The starting design is a 94-residue helical minibinder that finds no well-defined position on its target, a cupin-superfamily mannose-6-phosphate isomerase from Eubacterium.

Target sequence: MIIQKADKKIEERQEMRGGVGNVIIEHVLPENEMCGAGRLYAKMIVPPGHSVGNHDHIHEREIYYILKGNAQGMDDGVSCTLSEGDVMITKDGGSHSIRNIDQGDLEVMALILFEADNE

Starting binder: GIDLTKFSIAELEALIAKARAAKEKLGQKMMAAEAKIDNIEANPKAKDRKARIKALEKKLRVLPRMFAKVRRLFRRARRELRKKRRQQRRQQHR

This is the structural model for those sequences.
């Protein structure tokens, strides 16, 4: 299967998880192509000063991989500046947020994987 | 709490099956609540957006506690079942 750029689903979220402004979600995979292993594989485009608000993950983990720009990340109350190539992993039971602190768009790959039921 | 050492192998097997089903149902409820939030956030014309999201977030504060309790019981029951099966095997070798 080949998915061309023009065929990707693009959506916009407003005040995502109580954040500021909009966030654009470019879905890398349709949900049915996650094969039940997760529920999101997408690029988030976060305009200057916009954010994804603090929220919890239960029975899943979310990975943020910074593609472009600079962000203020929060992971279980630990704050850190994130740059290109940095990764923030929020595990089962954790919470996180991310805010664009750059003057250009922040681009983040987001991946939500379900926790395995080991037994 | 429940004293699982008093449960037979058959009782532990039944408890594990019930706990697994409850864990799966609670997980599905949590995923459904997350999906509803996602849909509301994607629709700026959605009726009562903030109130609906707040109600769903309230569910997402409660359901994880229930899930965690059931998952703990599931894990405890499986550990006890393994112990009883080992004891049964040792008795068969005497």
């Amino acid at each position: 299967m080949i998915i061309q750029k023009a065929d990707k689903k693009i959506e916009e979220r407003q005040e995502m998880r109580g954040g500021v402004g909009n966030v654009i979600i470019e879905h890398v995979l349709p949900e049915n192509e996650m094969c039940g292993a997760g529920r999101l594989y997408a690029k988030m485009i976060v305009p200057p000063g916009h954010s994804v608000g603090n929220h919890d993950h239960i029975h899943e983990r979310e990975i943020y991989y910074i593609l472009k720009g600079n962000a203020q990340g929060m992971d279980d109350g630990v704050s850190c500046t994130l740059s290109e190539g940095d990764v923030m992993i929020t595990k089962d039971g954790g919470s996180h947020s991310i805010r664009n602190i750059d003057q250009g768009d922040l681009e983040v790959m987001a991946l939500i994987l379900f926790e395995a039921d080991n037994e | 709490g429940i004293d699982l050492t008093k449960f037979s192998i058959a009782e532990l097997e039944a408890l594990i099956a019930k706990a697994r089903a409850a864990k799966e149902k609670l997980g599905q409820k949590m995923m459904a609540a997350e999906a509803k939030i996602d849909n509301i956030e994607a629709n700026p014309k959605a009726k009562d957006r903030k109130a609906r999201i707040k109600a769903l977030e309230k569910k997402l504060r409660v359901l994880p506690r229930m899930f965690a309790k059931v998952r703990r019981l599931f894990r405890r029951a499986r550990r006890e079942l393994r112990k009883k099966r080992r004891q049964q095997r040792r008795q068969q070798h005497r």

All structures and outcomes here are computed predictions, not measurements of binding. Each mutant is made from and compared with the parent sequence, the best design so far.

## Mutant 1: F67M

The binder's Phe67, on helix 2, has no reliable contacts to go by. What does methionine do here?

Predicted binding is essentially unchanged, and the binder's placement remains uncertain. Phe67 stays.

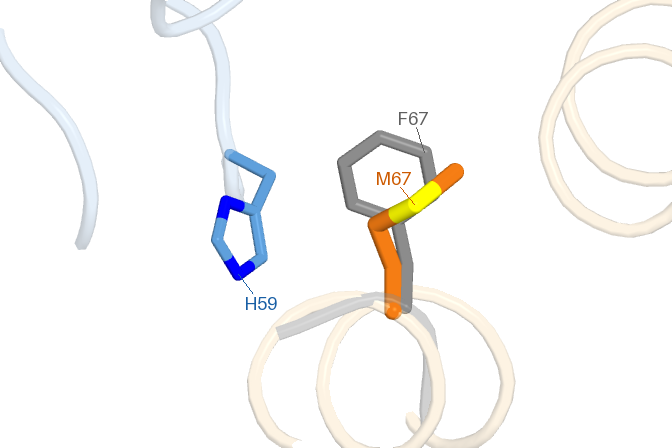
F67M near target His59, with the old binder overlaid on the new pose; close-ups show the old side chain in gray, the new in orange and target residues in blue. Only one of the repeated predictions is pictured each time, with dashes for its possible hydrogen bonds; a bond that most other predictions lack is treated as absent in the text.

## Mutant 2: P64N

Pro64 also lies on helix 2 of the unplaced binder. What if it becomes asparagine?

The change is predicted to strengthen binding greatly. The binder now docks, with Asn64 resting against target Ile58. Proline cannot donate a backbone hydrogen bond, so removing it probably lets the helix form more regularly. This becomes the parent sequence.

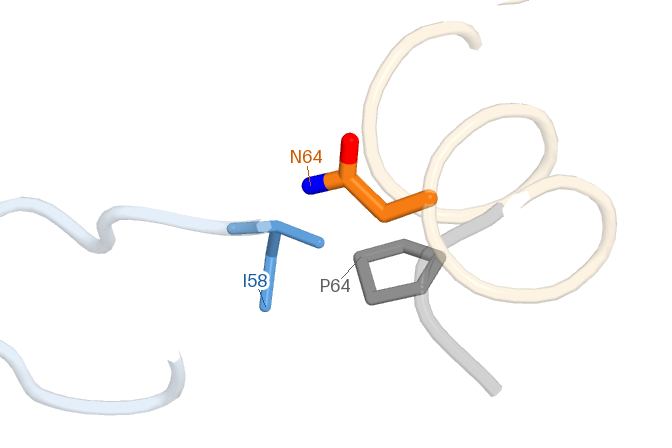
P64N beside target Ile58.

## Mutant 3: N64R and R71L

On helix 2, Asn64 touches target Ile58, and Arg71 forms a salt bridge with target Asp92. How do arginine and leucine compare?

Predicted binding is reduced, so neither is kept. Arg64 still meets Ile58 and bonds to the side chain and backbone of target Asp56, while Leu71 only grazes target His59. Losing the Asp92 bridge may outweigh the gains.

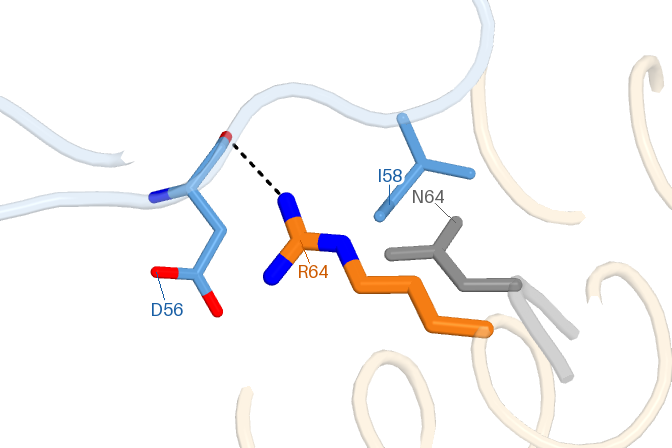
N64R with target Asp56 and Ile58.

## Mutant 4: N64I and R71S

What if the same partners of target Ile58 and Asp92 become isoleucine and serine?

The mutant comes out far behind in the prediction, with no dependable placement. Serine gives up the salt bridge, and branched isoleucine may fit poorly, but their effects cannot be separated.

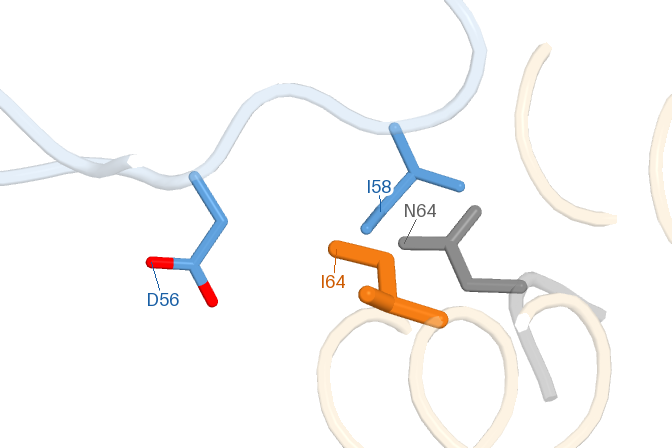
N64I with target Asp56 and Ile58.

## Mutant 5: M31N and R78A

Met31 on helix 1 touches target Phe114, and Arg78 on helix 2 hydrogen-bonds to the target backbone at Asp117 and Glu119. What follows from shortening both?

Predicted binding stays about level, and the parent sequence stands. The binder shifts: Asn31 hydrogen-bonds to target Arg39, and Ala78 has no lasting partner. Binder Lys23 and Glu24 gain contacts, while Glu41 lets go of target Arg13 and Gln14. These gains and losses seem to cancel.

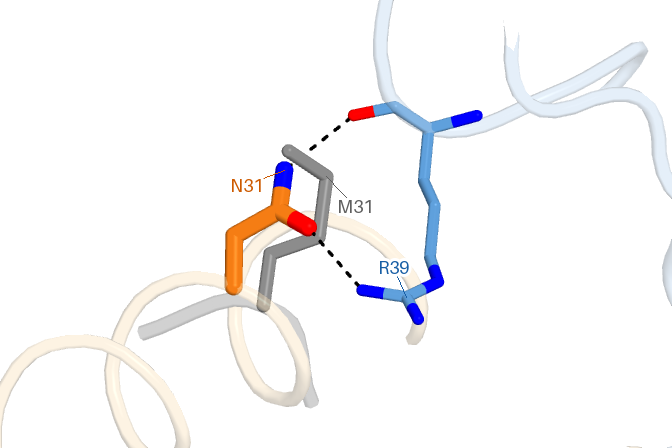
M31N near target Arg39, with the old binder overlaid on the new pose.

## Mutant 6: F74L

Phe74 on helix 2 leans against target Asp117. Does leucine make a difference?

Hardly any, by the model, so it is not adopted. Leu74 makes no consistent contact, and binder Arg78 loses its bond to the Asp117 backbone, suggesting that both contacts contribute little.

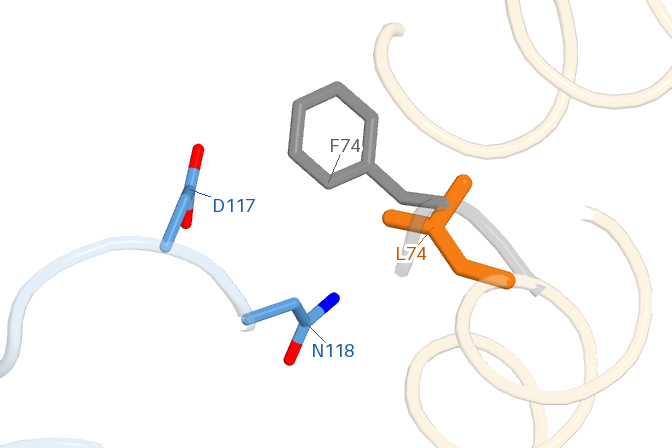
F74L with target Asp117 and Asn118.

## Mutant 7: N64Y

What happens when a bulky tyrosine replaces the binder's Asn64 against target Ile58?

The two are roughly tied in the prediction, and Asn64 stays. Tyr64 also meets Ile58, though binder Arg75 parts from target Glu119. Tolerance of such different side chains suggests that the earlier gain came mostly from removing proline.

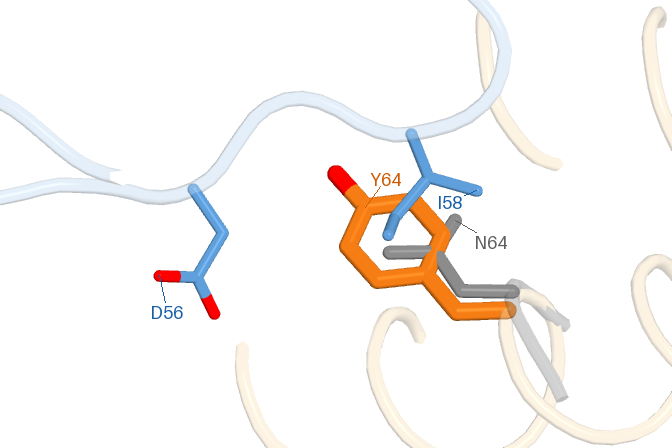
N64Y with target Asp56 and Ile58.

## Mutant 8: A42Y and R75K

Ala42 on helix 1 brushes target Glu12 and Arg13, while Arg75 on helix 2 touches target Glu119. How do tyrosine and lysine fare?

Together they are predicted to impair binding severely, and the docking becomes uncertain. Lysine preserves the charge, so crowding by tyrosine is the likelier cause, though unproven.

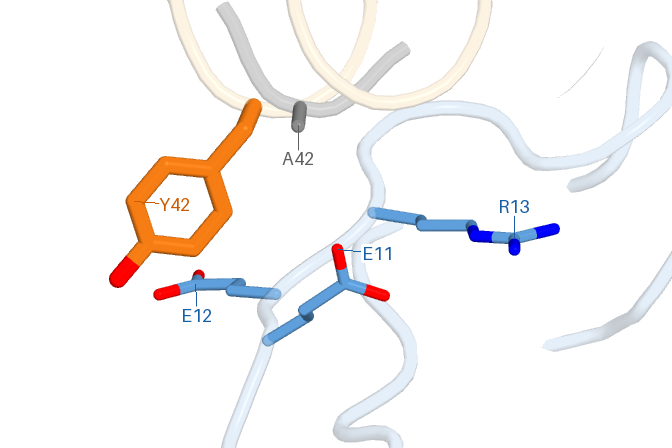
A42Y with target Glu11, Glu12 and Arg13.

## Mutant 9: D38F

Asp38 on helix 1 forms salt bridges with target Arg13 and Arg17. What does phenylalanine do in its place?

This single change is predicted to weaken binding sharply, leaving no settled pose. An uncharged ring cannot form salt bridges, so the acid probably anchors the binder to these arginines.

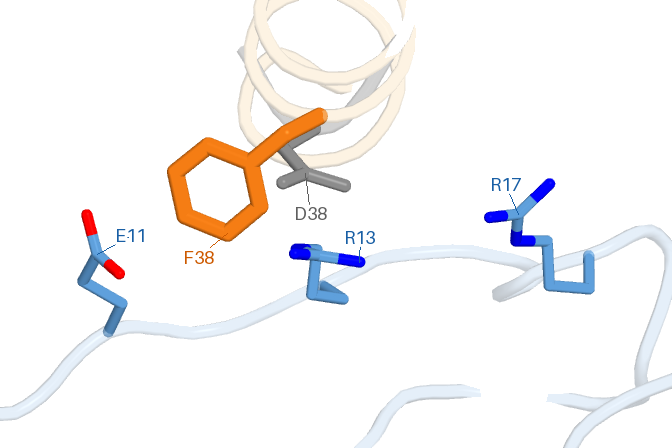
D38F with target Glu11, Arg13 and Arg17.

## Mutant 10: E41Y and R49N

Glu41 on helix 1 pairs with target Arg13 and Arg17 and touches Met16. Its backbone hydrogen-bonds to that of target Gln14, as does Arg49 on helix 2. What comes of replacing both?

The mutant is far less likely to bind, by the model, and cannot be placed reliably. Removing an acid from the arginine patch is a plausible cause, although R49N may contribute.

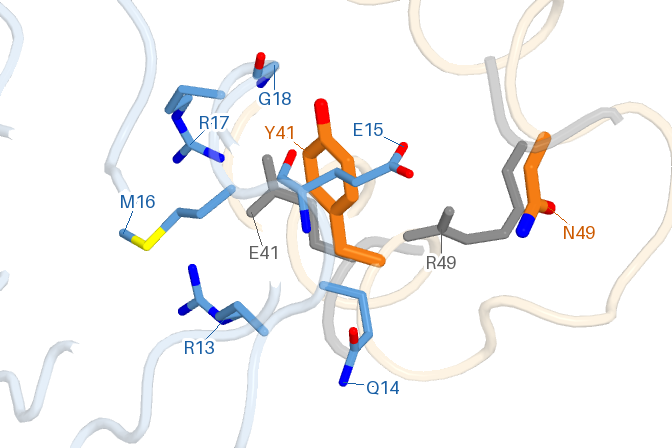
E41Y and R49N with target Arg13 through Gly18, the mutant overlaid on the earlier pose.

## Mutant 11: F74I

How does isoleucine compare with the binder's Phe74 against target Asp117?

Predicted binding holds steady, and Phe74 remains. Ile74 has no stable partner, binder Pro44 leaves target Gln14, and binder Arg78 loses its Asp117 bond. Again the ring appears dispensable.

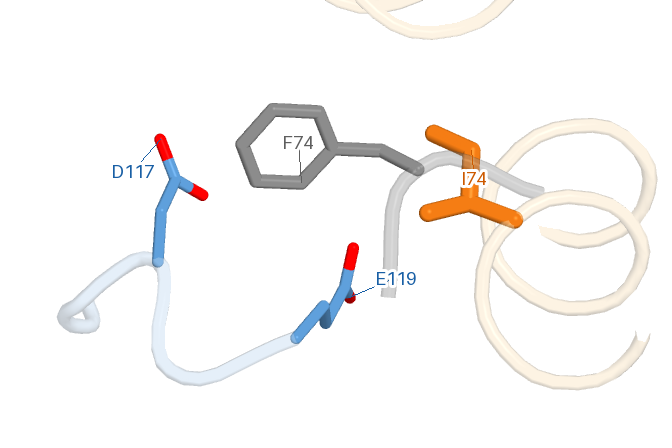
F74I with target Asp117 and Glu119.

## Mutant 12: A42K and R49K

The binder's Ala42 lightly touches target Glu12 and Arg13, and its Arg49 bonds to the target's Gln14 backbone. What if both become lysine?

Predicted binding is greatly reduced, with no clear docking. Lys42 may crowd or repel Arg13, or Lys49 may fail to reproduce arginine's hydrogen bonding.

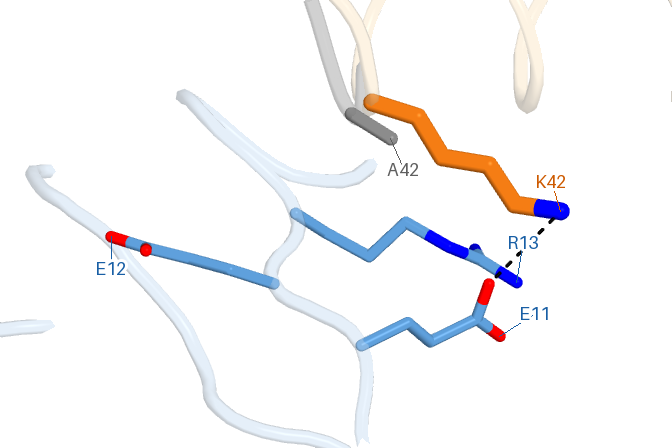
A42K with target Glu11, Glu12 and Arg13.

## Mutant 13: E41H and F74D

The binder's Glu41 bridges target Arg13 and Arg17, and its Phe74 touches target Asp117. What do histidine and aspartate bring?

They are predicted to weaken binding greatly, and the binder loses its defined position. Mostly neutral histidine is probably a poor partner for arginines, and Asp74 may also be repelled by Asp117.

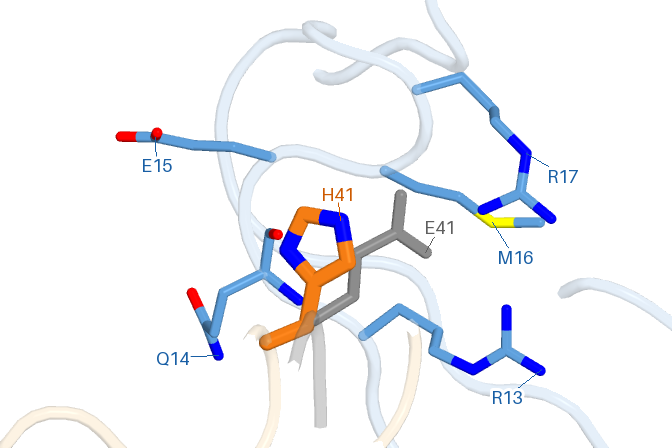
E41H with target Arg13 through Arg17, the mutant overlaid on the earlier pose.

## Mutant 14: G27L and E57L

Neither Gly27 on helix 1 nor Glu57 on helix 2 contacts the target consistently. What does leucine do at both?

This mutant comes out far ahead in the prediction and becomes the parent sequence. Leu27 meets target His59, while Leu57 and binder Ile37 lie against target Arg17. Binder Arg49 trades its backbone bond for packing against target Gln14 and Glu15, and binder Met31 and Pro44 lose contacts. Added nonpolar packing probably helps, as may replacing a helical glycine, but neither change can be credited alone.

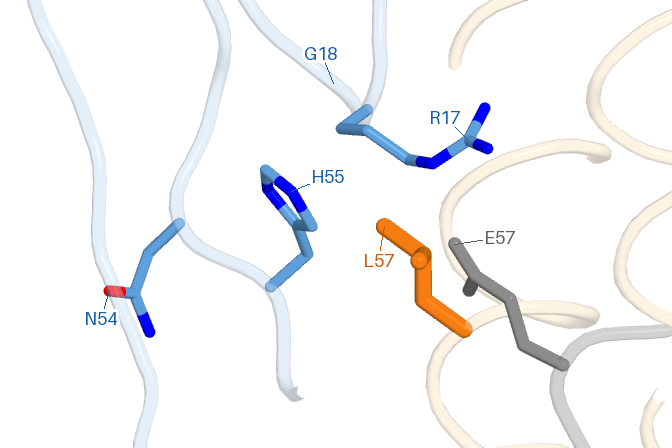
E57L with target Arg17, Gly18, Asn54 and His55.

## Mutant 15: K50R and A68Q

On helix 2, the backbone of Lys50 hydrogen-bonds to target Glu15, and Ala68 just reaches target Ile58. How do larger polar residues fare?

Predicted binding is improved, and both changes join the parent sequence. Arg50 forms a salt bridge with Glu15 and bonds to the target backbone at Gly18 and Gly19. Gln68 hydrogen-bonds to target Asp92 and touches Gly93. Binder Asn64 gains bonds to target Asp56 and Gly93, though binder Arg61 loses its Asp56 bridge. The richer hydrogen bonding likely explains the joint gain.

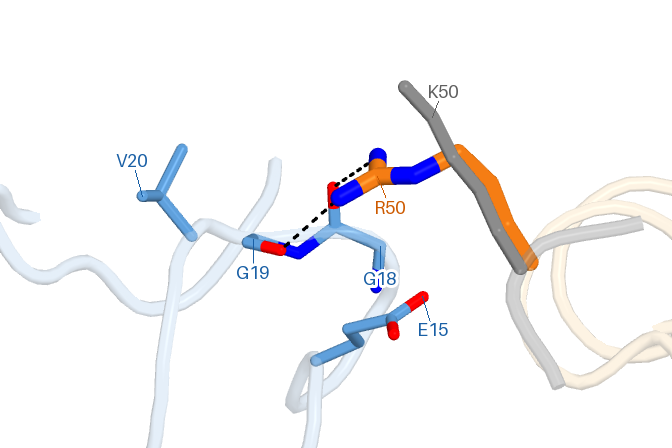
K50R with target Glu15, Gly18, Gly19 and Val20.

## Mutant 16: A42S and L57Y

The binder's Ala42 skims target Glu12 and Arg13, and its Leu57 lies against target Arg17. What if they become serine and tyrosine?

The pair is predicted to impair binding and is dropped. Ser42 hydrogen-bonds to target Glu11 and Arg13, but Tyr57 scarcely meets Arg17. Binder Ile37 also leaves Arg17, and binder Met30 leaves target Ile58. The lost packing may outweigh the new bonds.

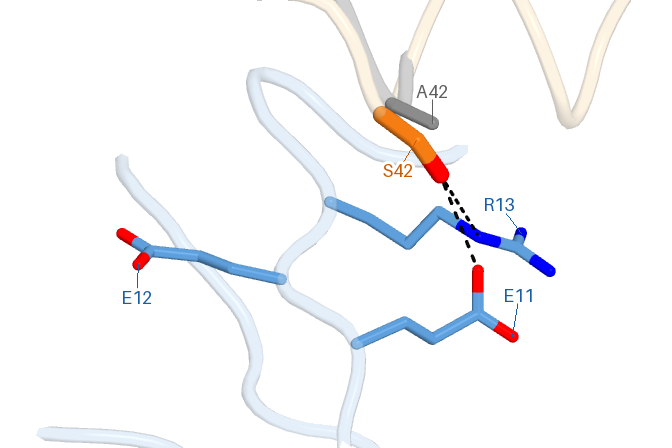
A42S with target Glu11, Glu12 and Arg13.

## Mutant 17: R82L

Arg82 on helix 2 makes glancing contact with target Glu119. Does leucine alter anything?

Predicted binding is much the same, so Arg82 stays. Leu82 finds no regular partner, binder Ile53 gains contact with target Glu15, and binder Arg78 loses its bond to target Asp117. The position seems peripheral.

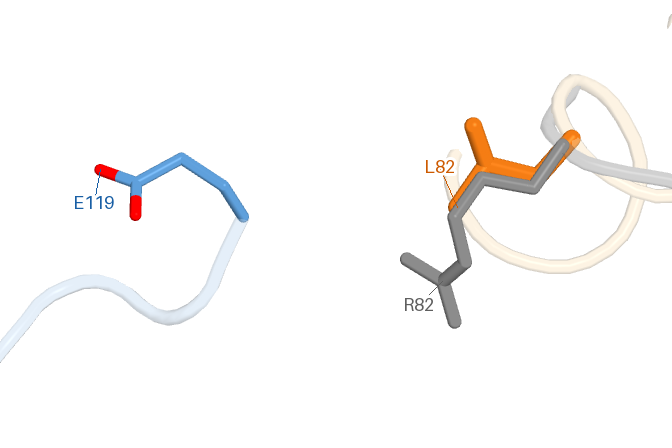
R82L near target Glu119.

## Mutant 18: E41D

The binder's Glu41 bridges target Arg13 and Arg17 and bonds to the Arg17 backbone. What does a shorter acid do?

It leaves the mutant less likely to bind, by the model, and is not kept. Asp41 retains the Arg17 bridge but loses that backbone bond and the Arg13 bridge. Binder Arg50 also releases target Gly18 and Gly19. Reach appears to matter as well as charge.

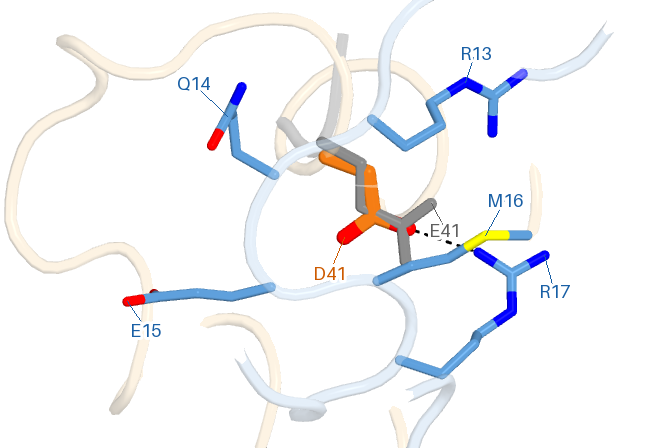
E41D with target Arg13 through Arg17.

## The resulting design

The best design is mutant 15, which carries G27L, K50R, E57L, P64N and A68Q. It has a confidently modelled interface and is predicted to bind far better than the start.

Final binder: GIDLTKFSIAELEALIAKARAAKEKLLQKMMAAEAKIDNIEANPKAKDRRARIKALLKKLRVLNRMFQKVRRLFRRARRELRKKRRQQRRQQHR

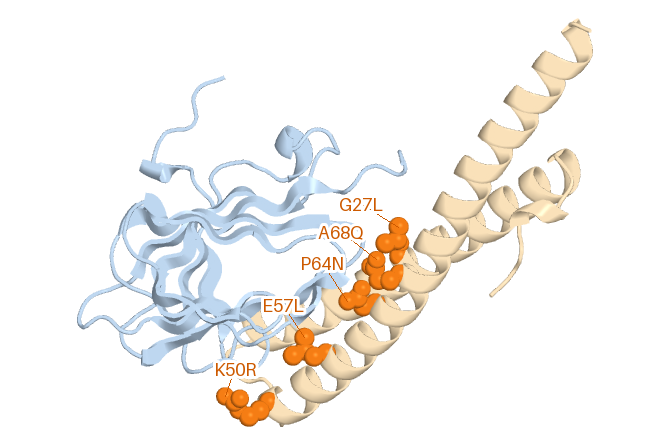
The whole final complex, with the target pale blue, the binder pale orange and side chains that differ from the start as orange spheres.

## What this target wants

The predictions favor acids facing target Arg13 and Arg17: aspartate at binder position 38 and the longer glutamate at 41, each supported by a single change. They also favor nonpolar packing, with Ile37, Ile53 and Leu57 around target Arg17, and Leu27, Met30 and Phe67 over target Ile58 and His59.

Polar side chains on helix 2 complete the favored interface. Arg49 and Arg50 engage target Glu15 and its neighbours, Asn64 meets target Asp56 and Gly93, and Gln68 and Arg71 pair with target Asp92. Much of this evidence comes from paired changes, so individual contributions are uncertain. Binder positions 74 and 82 seem to matter little.

The predictions argue against proline at binder position 64, losing the acid at 38, and shortening or neutralizing the one at 41. More tentatively, they discourage enlarging the binder's Ala42, replacing its Arg49 or Arg71, and putting tyrosine at 57.